# Designing a minibinder for a putative restriction endonuclease domain

The target is a putative restriction endonuclease domain-containing protein from Bacillales.

Target sequence: MSQRDLAFVHLLTELNYFARENQSGTVLPRTLVSIEEKEVAVIPDIVFVKRARSGIIQINRICGVPDLVVEIVSNPSHRDKLLGKKKETYARCTVPEYWVADPFEKTVRKYMLVGGTYQETDNSRLFPDLQVQLLDSGKG

Starting binder sequence: GPTELDNKRMFWRQVVAPRSNLTEEEFLKVIVAGDEDPEDPEAAARARALGRRLAIGYADWMYEYRKRKAQ

Predicted structure:
């Protein structure tokens, strides 16, 4: 299992646990997100939609702007895209929080949209006090 | 690690295997599958849809499992 795959499963289970414990919303992996007014269609690694906004969740897609998008780095060139053009796209779509999980650097960068630009923070409003550690499975 | 793999195997045995024709190996590949080969877009879309359903199921099963262990 690759470092990206381990991070994906770990993040999904941690976010889902938090969301269910707090009844805060729905965590969905690899779901088509269609934001028609921006002509954007993407399949983020993980999304979160607040409970009050569950009406944008359809059977096979999200029709609207998720409250959180999480993307997981699979290689250095992918990291550049996620921190560059992809980040700009999510800001233009007004996604309130954007996280970039990097299993190679062992970081989860969290961005909050403030005044049309992302500002990095360690204090998510959607997942307060949640710290997800991206660790190697190297104990053997 | 070994515990995470054990949890996925247990989920496969208890939930996936009785309800599907997936082998354990196929399950372990599909649950994390991305779009690595666009040669057959329809097959890729079906694999993504199946992997999404399994990942959701696993996450919810892990929630219930962790809740029981914490009690």
């Amino acid at each position: 299992m690759s470092q990206r795959d381990l991070a994906f499963v770990h993040l999904l289970t941690e976010l889902n646990y938090f969301a269910r414990e707090n009844q805060s919303g729905t965590v969905l992996p690899r779901t088509l997100v269609s934001i028609e007014e921006k002509e954007v269609a993407v399949i983020p690694d993980i999304v979160f939609v607040k409970r009050a906004r569950s009406g944008i969740i359809q059977i096979n897609r999200i029709c609207g702007v998720p409250d959180l998008v999480v993307e997981i780095v699979s290689n250095p060139s992918h990291r550049d895209k996620l921190l560059g053009k992809k980040k700009e796209t999510y800001a233009r779509c007004t996604v309130p929080e954007y996280w970039v999980a990097d299993p190679f650097e062992k970081t989860v960068r969290k961005y909050m949209l403030v005044g049309g630009t992302y500002q990095e923070t360690d204090n998510s409003r959607l997942f307060p006090d949640l710290q997800v550690q991206l660790l190697d499975s190297g104990k053997g | 690690g070994p515990t995470e793999l054990d949890n996925k195997r247990m989920f496969w045995r208890q939930v996936v295997a009785p309800r599907s024709n997936l082998t354990e190996e196929e399950f372990l590949k599909v649950i994390v599958a991305g779009d690595e080969d666009p040669e057959d877009p329809e097959a890729a879309a079906r694999a993504r849809a199946l992997g999404r359903r399994l990942a959701i199921g696993y996450a919810d099963w892990m929630y219930e499992y962790r809740k029981r262990k914490a009690q």

Every structure and binding effect described here is computed, not measured.

## A binder loop and helix 1

Problem: The starting design is the current lead. Its loop residue T23 makes no steady contact with the target. What does the swap T23S do?

Solution: It is predicted to boost binding, and this mutant becomes the current lead. S23 has no steady contact either, so the contacts leave the gain unexplained.

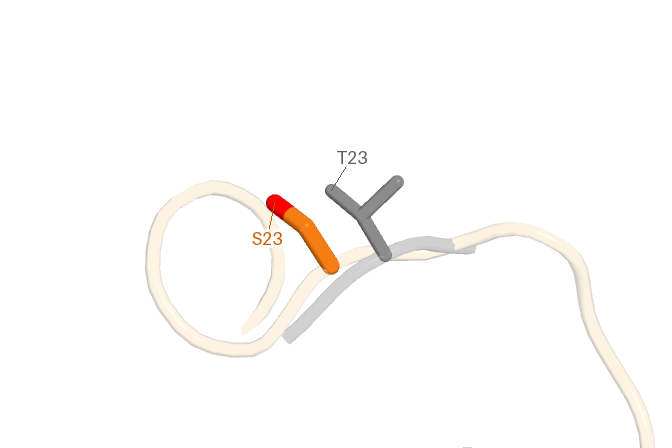
T23S, with no target residue near enough to draw; close-ups show the old side chain in gray, the new in orange and target residues in blue. Here and below, any dashes link polar atoms that lie close in one sampled model; the text follows the consensus of the predictions, so the two can differ.

Problem: K8, in binder helix 1, rests against the target's M1. How does K8L compare with the current lead?

Solution: Computed binding goes up sharply, and the swap is kept. L8 touches both M1 and V9 of the target, a greasy patch that probably suits leucine better than charged lysine. The binder's E4 also gains contact with target V9 and H10, and its R52 hydrogen-bonds to the backbone of target P29.

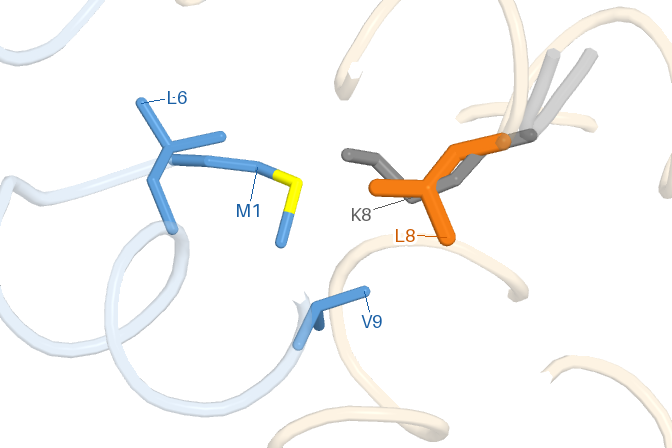
K8L beside target M1, L6 and V9.

## Helix 3 and the binder's N-terminus

Problem: A70, near the end of binder helix 3, has no lasting target contact. What happens with A70R?

Solution: Computed binding holds level, so the current lead stays. R70 forms a salt bridge with target E21, but the binder's K67 stops packing against target Y17 and E21, perhaps cancelling the benefit.

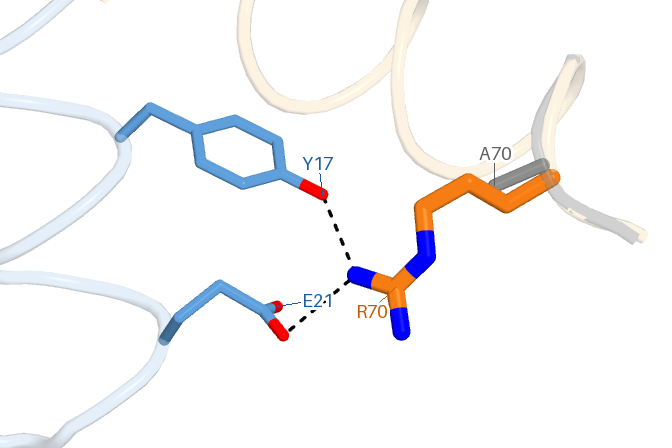
A70R beside target Y17 and E21.

Problem: Binder A59, in helix 3, sits against target L12 and N16, and its backbone hydrogen-bonds to N16. What follows from A59K?

Solution: The swap is predicted to diminish binding greatly and is discarded. The mutant has no reliable modelled placement on the target. A likely cause is that lysine brings a charge into a close-packed spot beside hydrophobic L12.

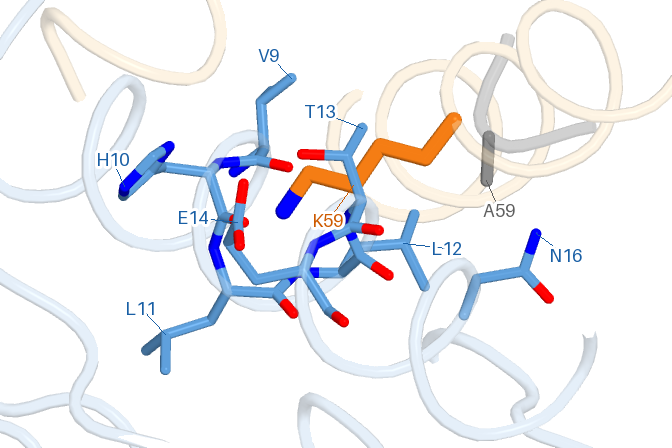
A59K laid onto the earlier design's pose, near target L12, T13 and N16.

Problem: P2, in the binder's N-terminal loop, makes no steady target contact. Does P2E change anything?

Solution: Predicted binding is about the same, and proline stays. The glutamate finds no regular partner on the target.

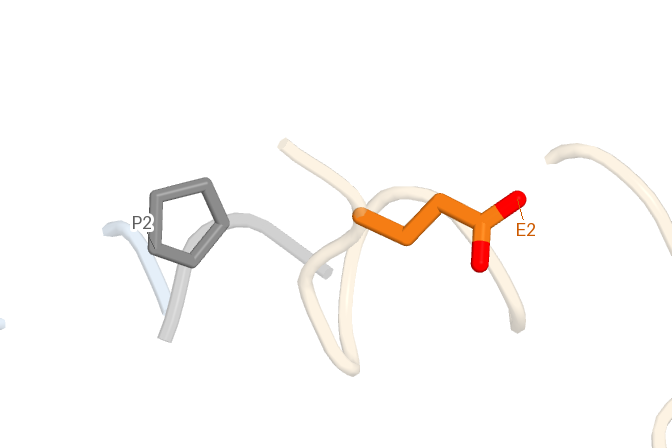
P2E, with the old binder laid onto the new pose and no target residue near enough to draw.

Problem: Y63, in binder helix 3, lies against target Y17, R20 and E21 and hydrogen-bonds to E21. How does Y63D fare?

Solution: Computed binding goes down steeply, so tyrosine is retained. D63 still touches target Y17 and R20 but puts a negative charge near E21. Repulsion and the loss of the broad ring probably both matter. The binder shifts, losing hydrogen bonds from its E4 to target H10 and from its R52 to target P29 and T31.

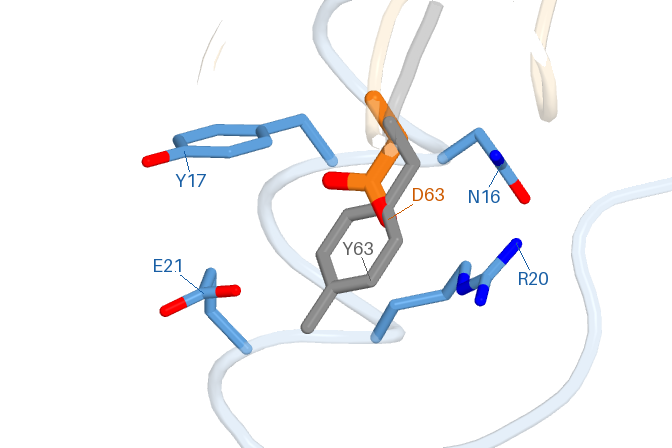
Y63D among target N16, Y17, R20 and E21.

Problem: Back at the binder's P2, which has no steady contact, what does P2Q do?

Solution: It leaves computed binding essentially unchanged and is set aside. Q2 forms a backbone-to-backbone hydrogen bond with target S137 and touches G138. Contacts between two chain ends may be too loose to count.

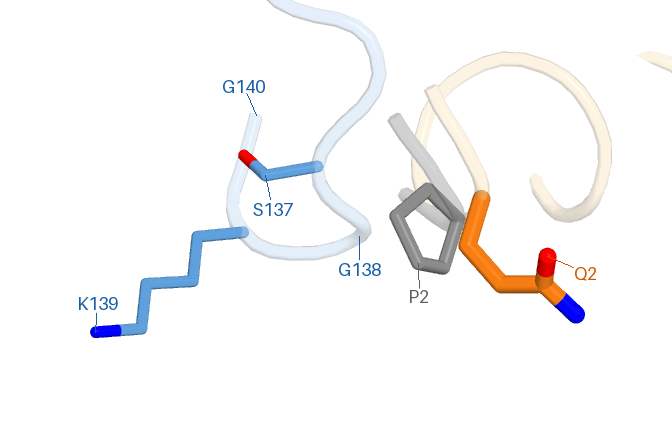
P2Q beside target S137, G138, K139 and G140.

Problem: R66, in binder helix 3, forms a salt bridge with target E14 and leans on Y17. What is the effect of R66Q?

Solution: The mutant ties with the current lead in predicted binding and does not replace it. Q66 keeps the contact with target Y17 without the salt bridge, suggesting that this charge pair contributes little.

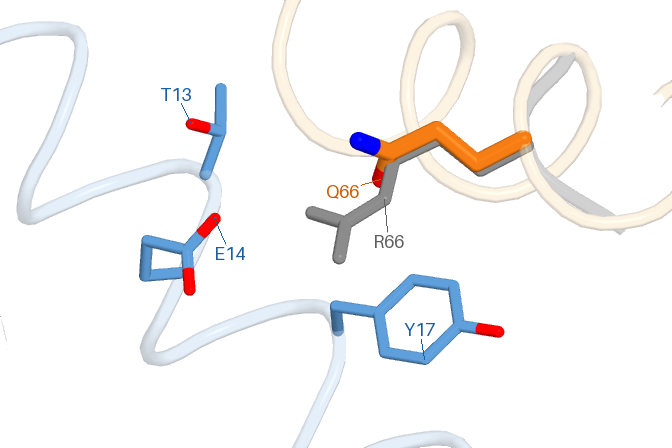
R66Q beside target T13, E14 and Y17.

## Around the target's P29 and N16, and the binder's tip

Problem: I56, in binder helix 3, covers target L28 and P29. What comes of I56Q?

Solution: Computed binding hardly moves, and isoleucine stays. Q56 touches only P29, and the binder's R52 loses its hydrogen bonds to target P29 and T31. Apparently neither these bonds nor the L28 contact is essential.

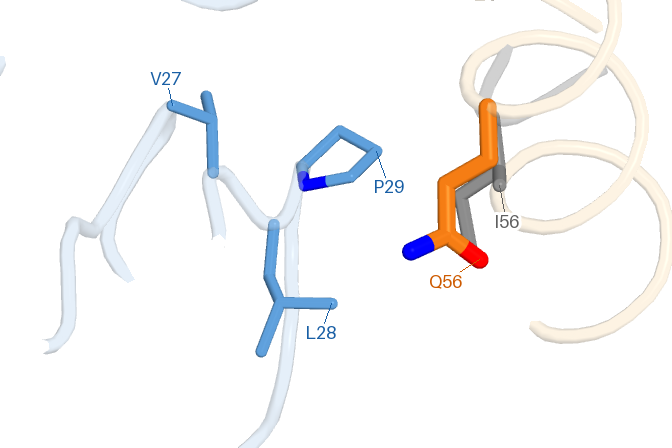
I56Q beside target V27, L28 and P29.

Problem: With binder I56 still against target L28 and P29, how does I56L compare?

Solution: Again predicted binding is level, and the current lead stands. Leucine, similarly hydrophobic, keeps both contacts. Binder V32 gains contact with target F8, and binder A59 with target T13, while the same two R52 hydrogen bonds disappear, possibly an even trade.

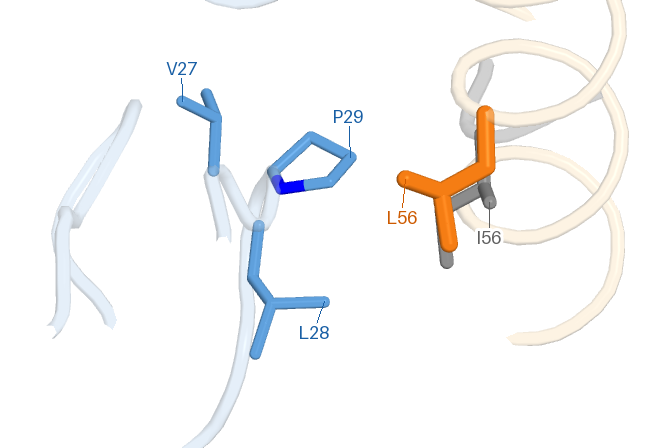
I56L beside target V27, L28 and P29.

Problem: D60, in binder helix 3, hydrogen-bonds to target N16 and pairs with the charge of R20. What does D60E bring?

Solution: There is no appreciable change in computed binding, so aspartate remains. E60 makes both interactions, suggesting that either acid can reach these partners.

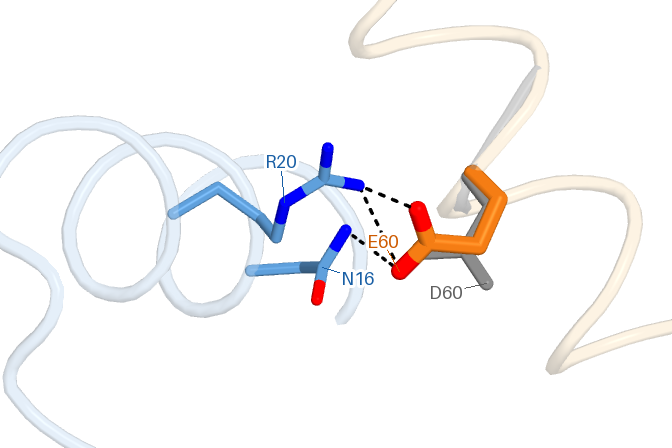
D60E beside target N16 and R20.

Problem: G1, at the binder's N-terminal tip, has no steady target contact. Does G1Q matter?

Solution: The swap is predicted to be neutral and is not kept. Glutamine also fails to settle against the target.

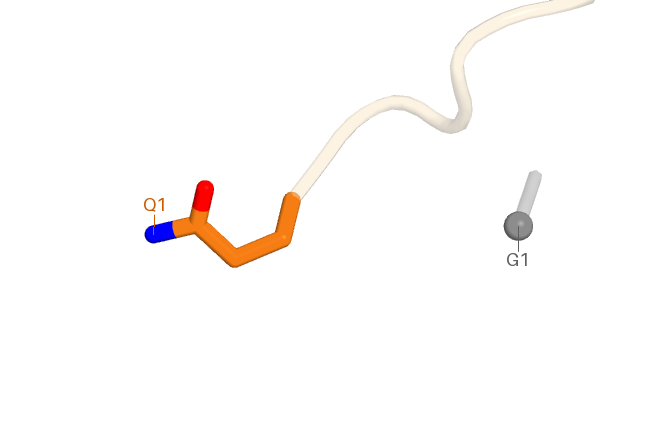
G1Q, with the old binder laid onto the new pose and no target residue near enough to draw.

Problem: A55, in binder helix 3, touches target F8 and P29. What happens with A55M?

Solution: Computed binding stays about where it was, and alanine remains. M55 keeps both contacts and adds target L12 and R30. Flexible methionine seems to fit, but the extra contact brings no evident gain.

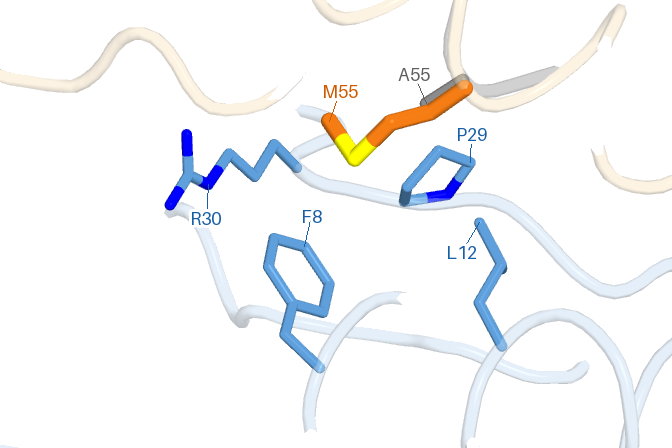
A55M among target F8, L12, P29 and R30.

Problem: The binder's G1 still lacks a steady target partner. What about G1L?

Solution: Predicted binding is unaffected, and glycine stays. Leucine makes no lasting contact either, so this position probably lies outside the interface.

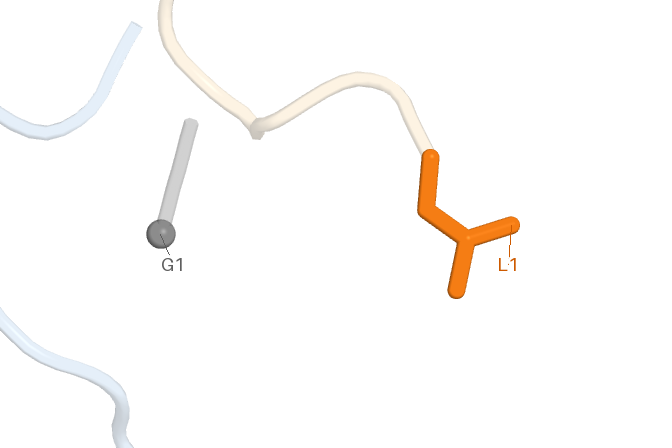
G1L, with the old binder laid onto the new pose and no target residue near enough to draw.

## Helices 2 and 3, near the target's R30 and P29

Problem: I31, in binder helix 2, only grazes target F8 and R30. How does I31L fare?

Solution: It matches the current lead in computed binding and is passed over. L31 brushes target F8, V9 and R30, probably too lightly for its shape to matter.

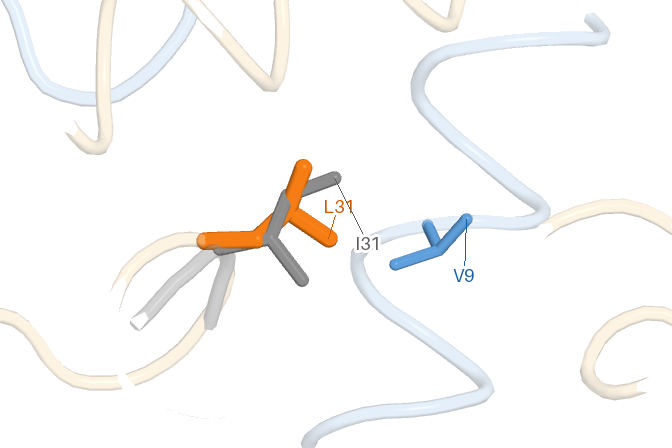
I31L near target V9.

Problem: R48, in binder helix 3, has no steady hold on the target. What does R48I do?

Solution: Computed binding goes up, making this mutant the current lead. I48 packs against target R30, so the swap may replace an unfavorable pairing of positive charges with nonpolar contact along the arginine's stem. Binder V32 gains contact with target F8, and binder E36 hydrogen-bonds to target S74 and touches H78. The binder's R52 loses its bond to the target's P29 backbone.

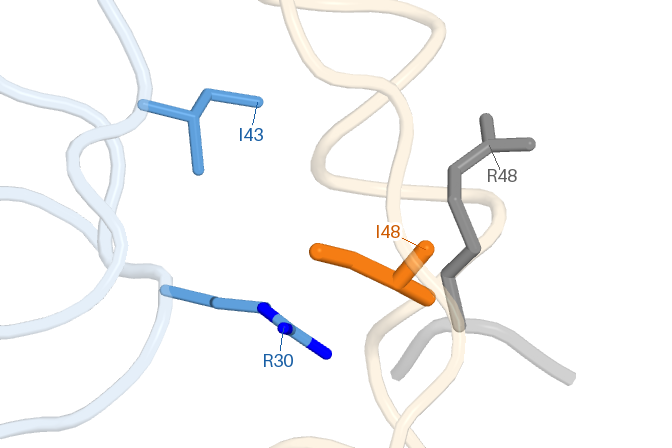
R48I beside target R30 and I43.

Problem: Binder A59 still touches target L12 and N16, with a backbone hydrogen bond to N16. What follows from A59L?

Solution: Predicted binding is little changed, so alanine stays. L59 keeps those interactions and adds target T13. Binder R52 regains its bond to target P29, while binder D60 loses its bond to target N16 and binder K67 its contact with target Y17. Since leucine fits, lysine's trouble here was probably more charge than bulk.

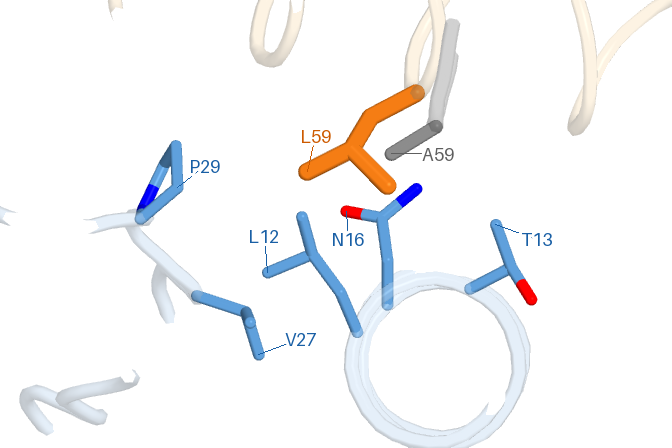
A59L among target L12, T13, N16, V27 and P29.

Problem: Binder I56 rests on target L28 and P29. What is the effect of I56T?

Solution: Computed binding holds steady, and the swap is not adopted. T56 touches only P29. Binder A45 gains contact with target L32, and binder A55 with target F8, while binder R52 loses its hydrogen bond to target T31. Position 56 appears to accept polar and nonpolar side chains alike.

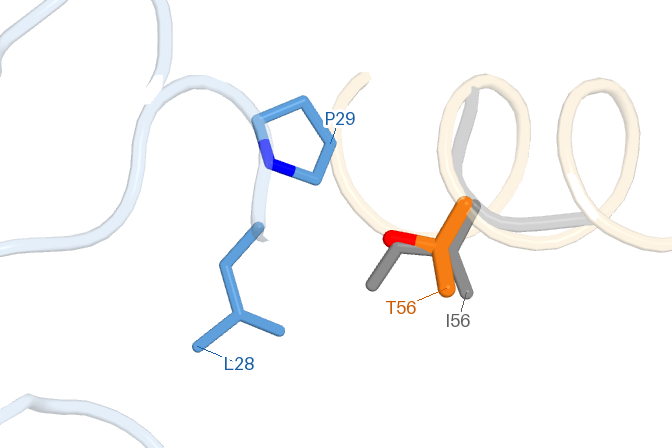
I56T beside target L28 and P29.

## What this target wants from a binder

The best design carries T23S, K8L and R48I, and is predicted to bind far better than the starting design.

Final binder sequence: GPTELDNLRMFWRQVVAPRSNLSEEEFLKVIVAGDEDPEDPEAAARAIALGRRLAIGYADWMYEYRKRKAQ

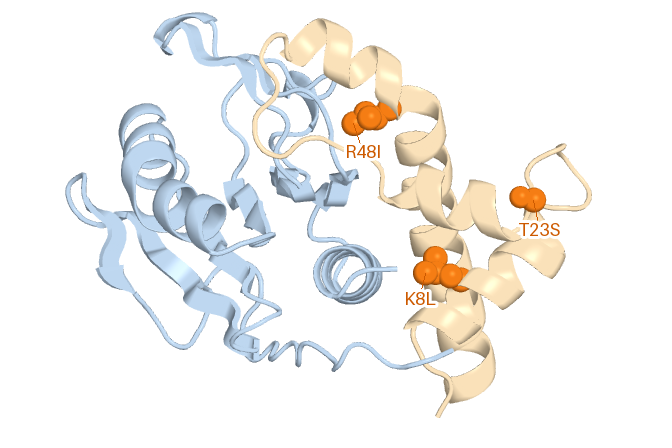
The final complex, with the target in pale blue, the binder in pale orange and side chains that differ from the start as orange spheres.

The predictions favor a binder whose helix 3 lies along the target's helical face from V9 to E21 and reaches across to P29 and R30. They favor hydrophobic side chains at two binder positions: leucine at 8, against target M1 and V9, and isoleucine at 48, against target R30. Binder position 59, beside target L12, suits nonpolar alanine or leucine. Position 63 suits tyrosine, which spans target Y17, R20 and E21. Either acid at binder position 60 pairs with target R20 and N16, and serine is preferred to threonine at 23 for reasons the contacts do not show.

Binder positions 1, 2, 31, 55, 56, 66 and 70 tolerate the swaps tried, and an added contact or salt bridge alone need not raise computed binding. The predictions argue most strongly against lysine at binder position 59 and against aspartate at 63, beside the target's negatively charged E21.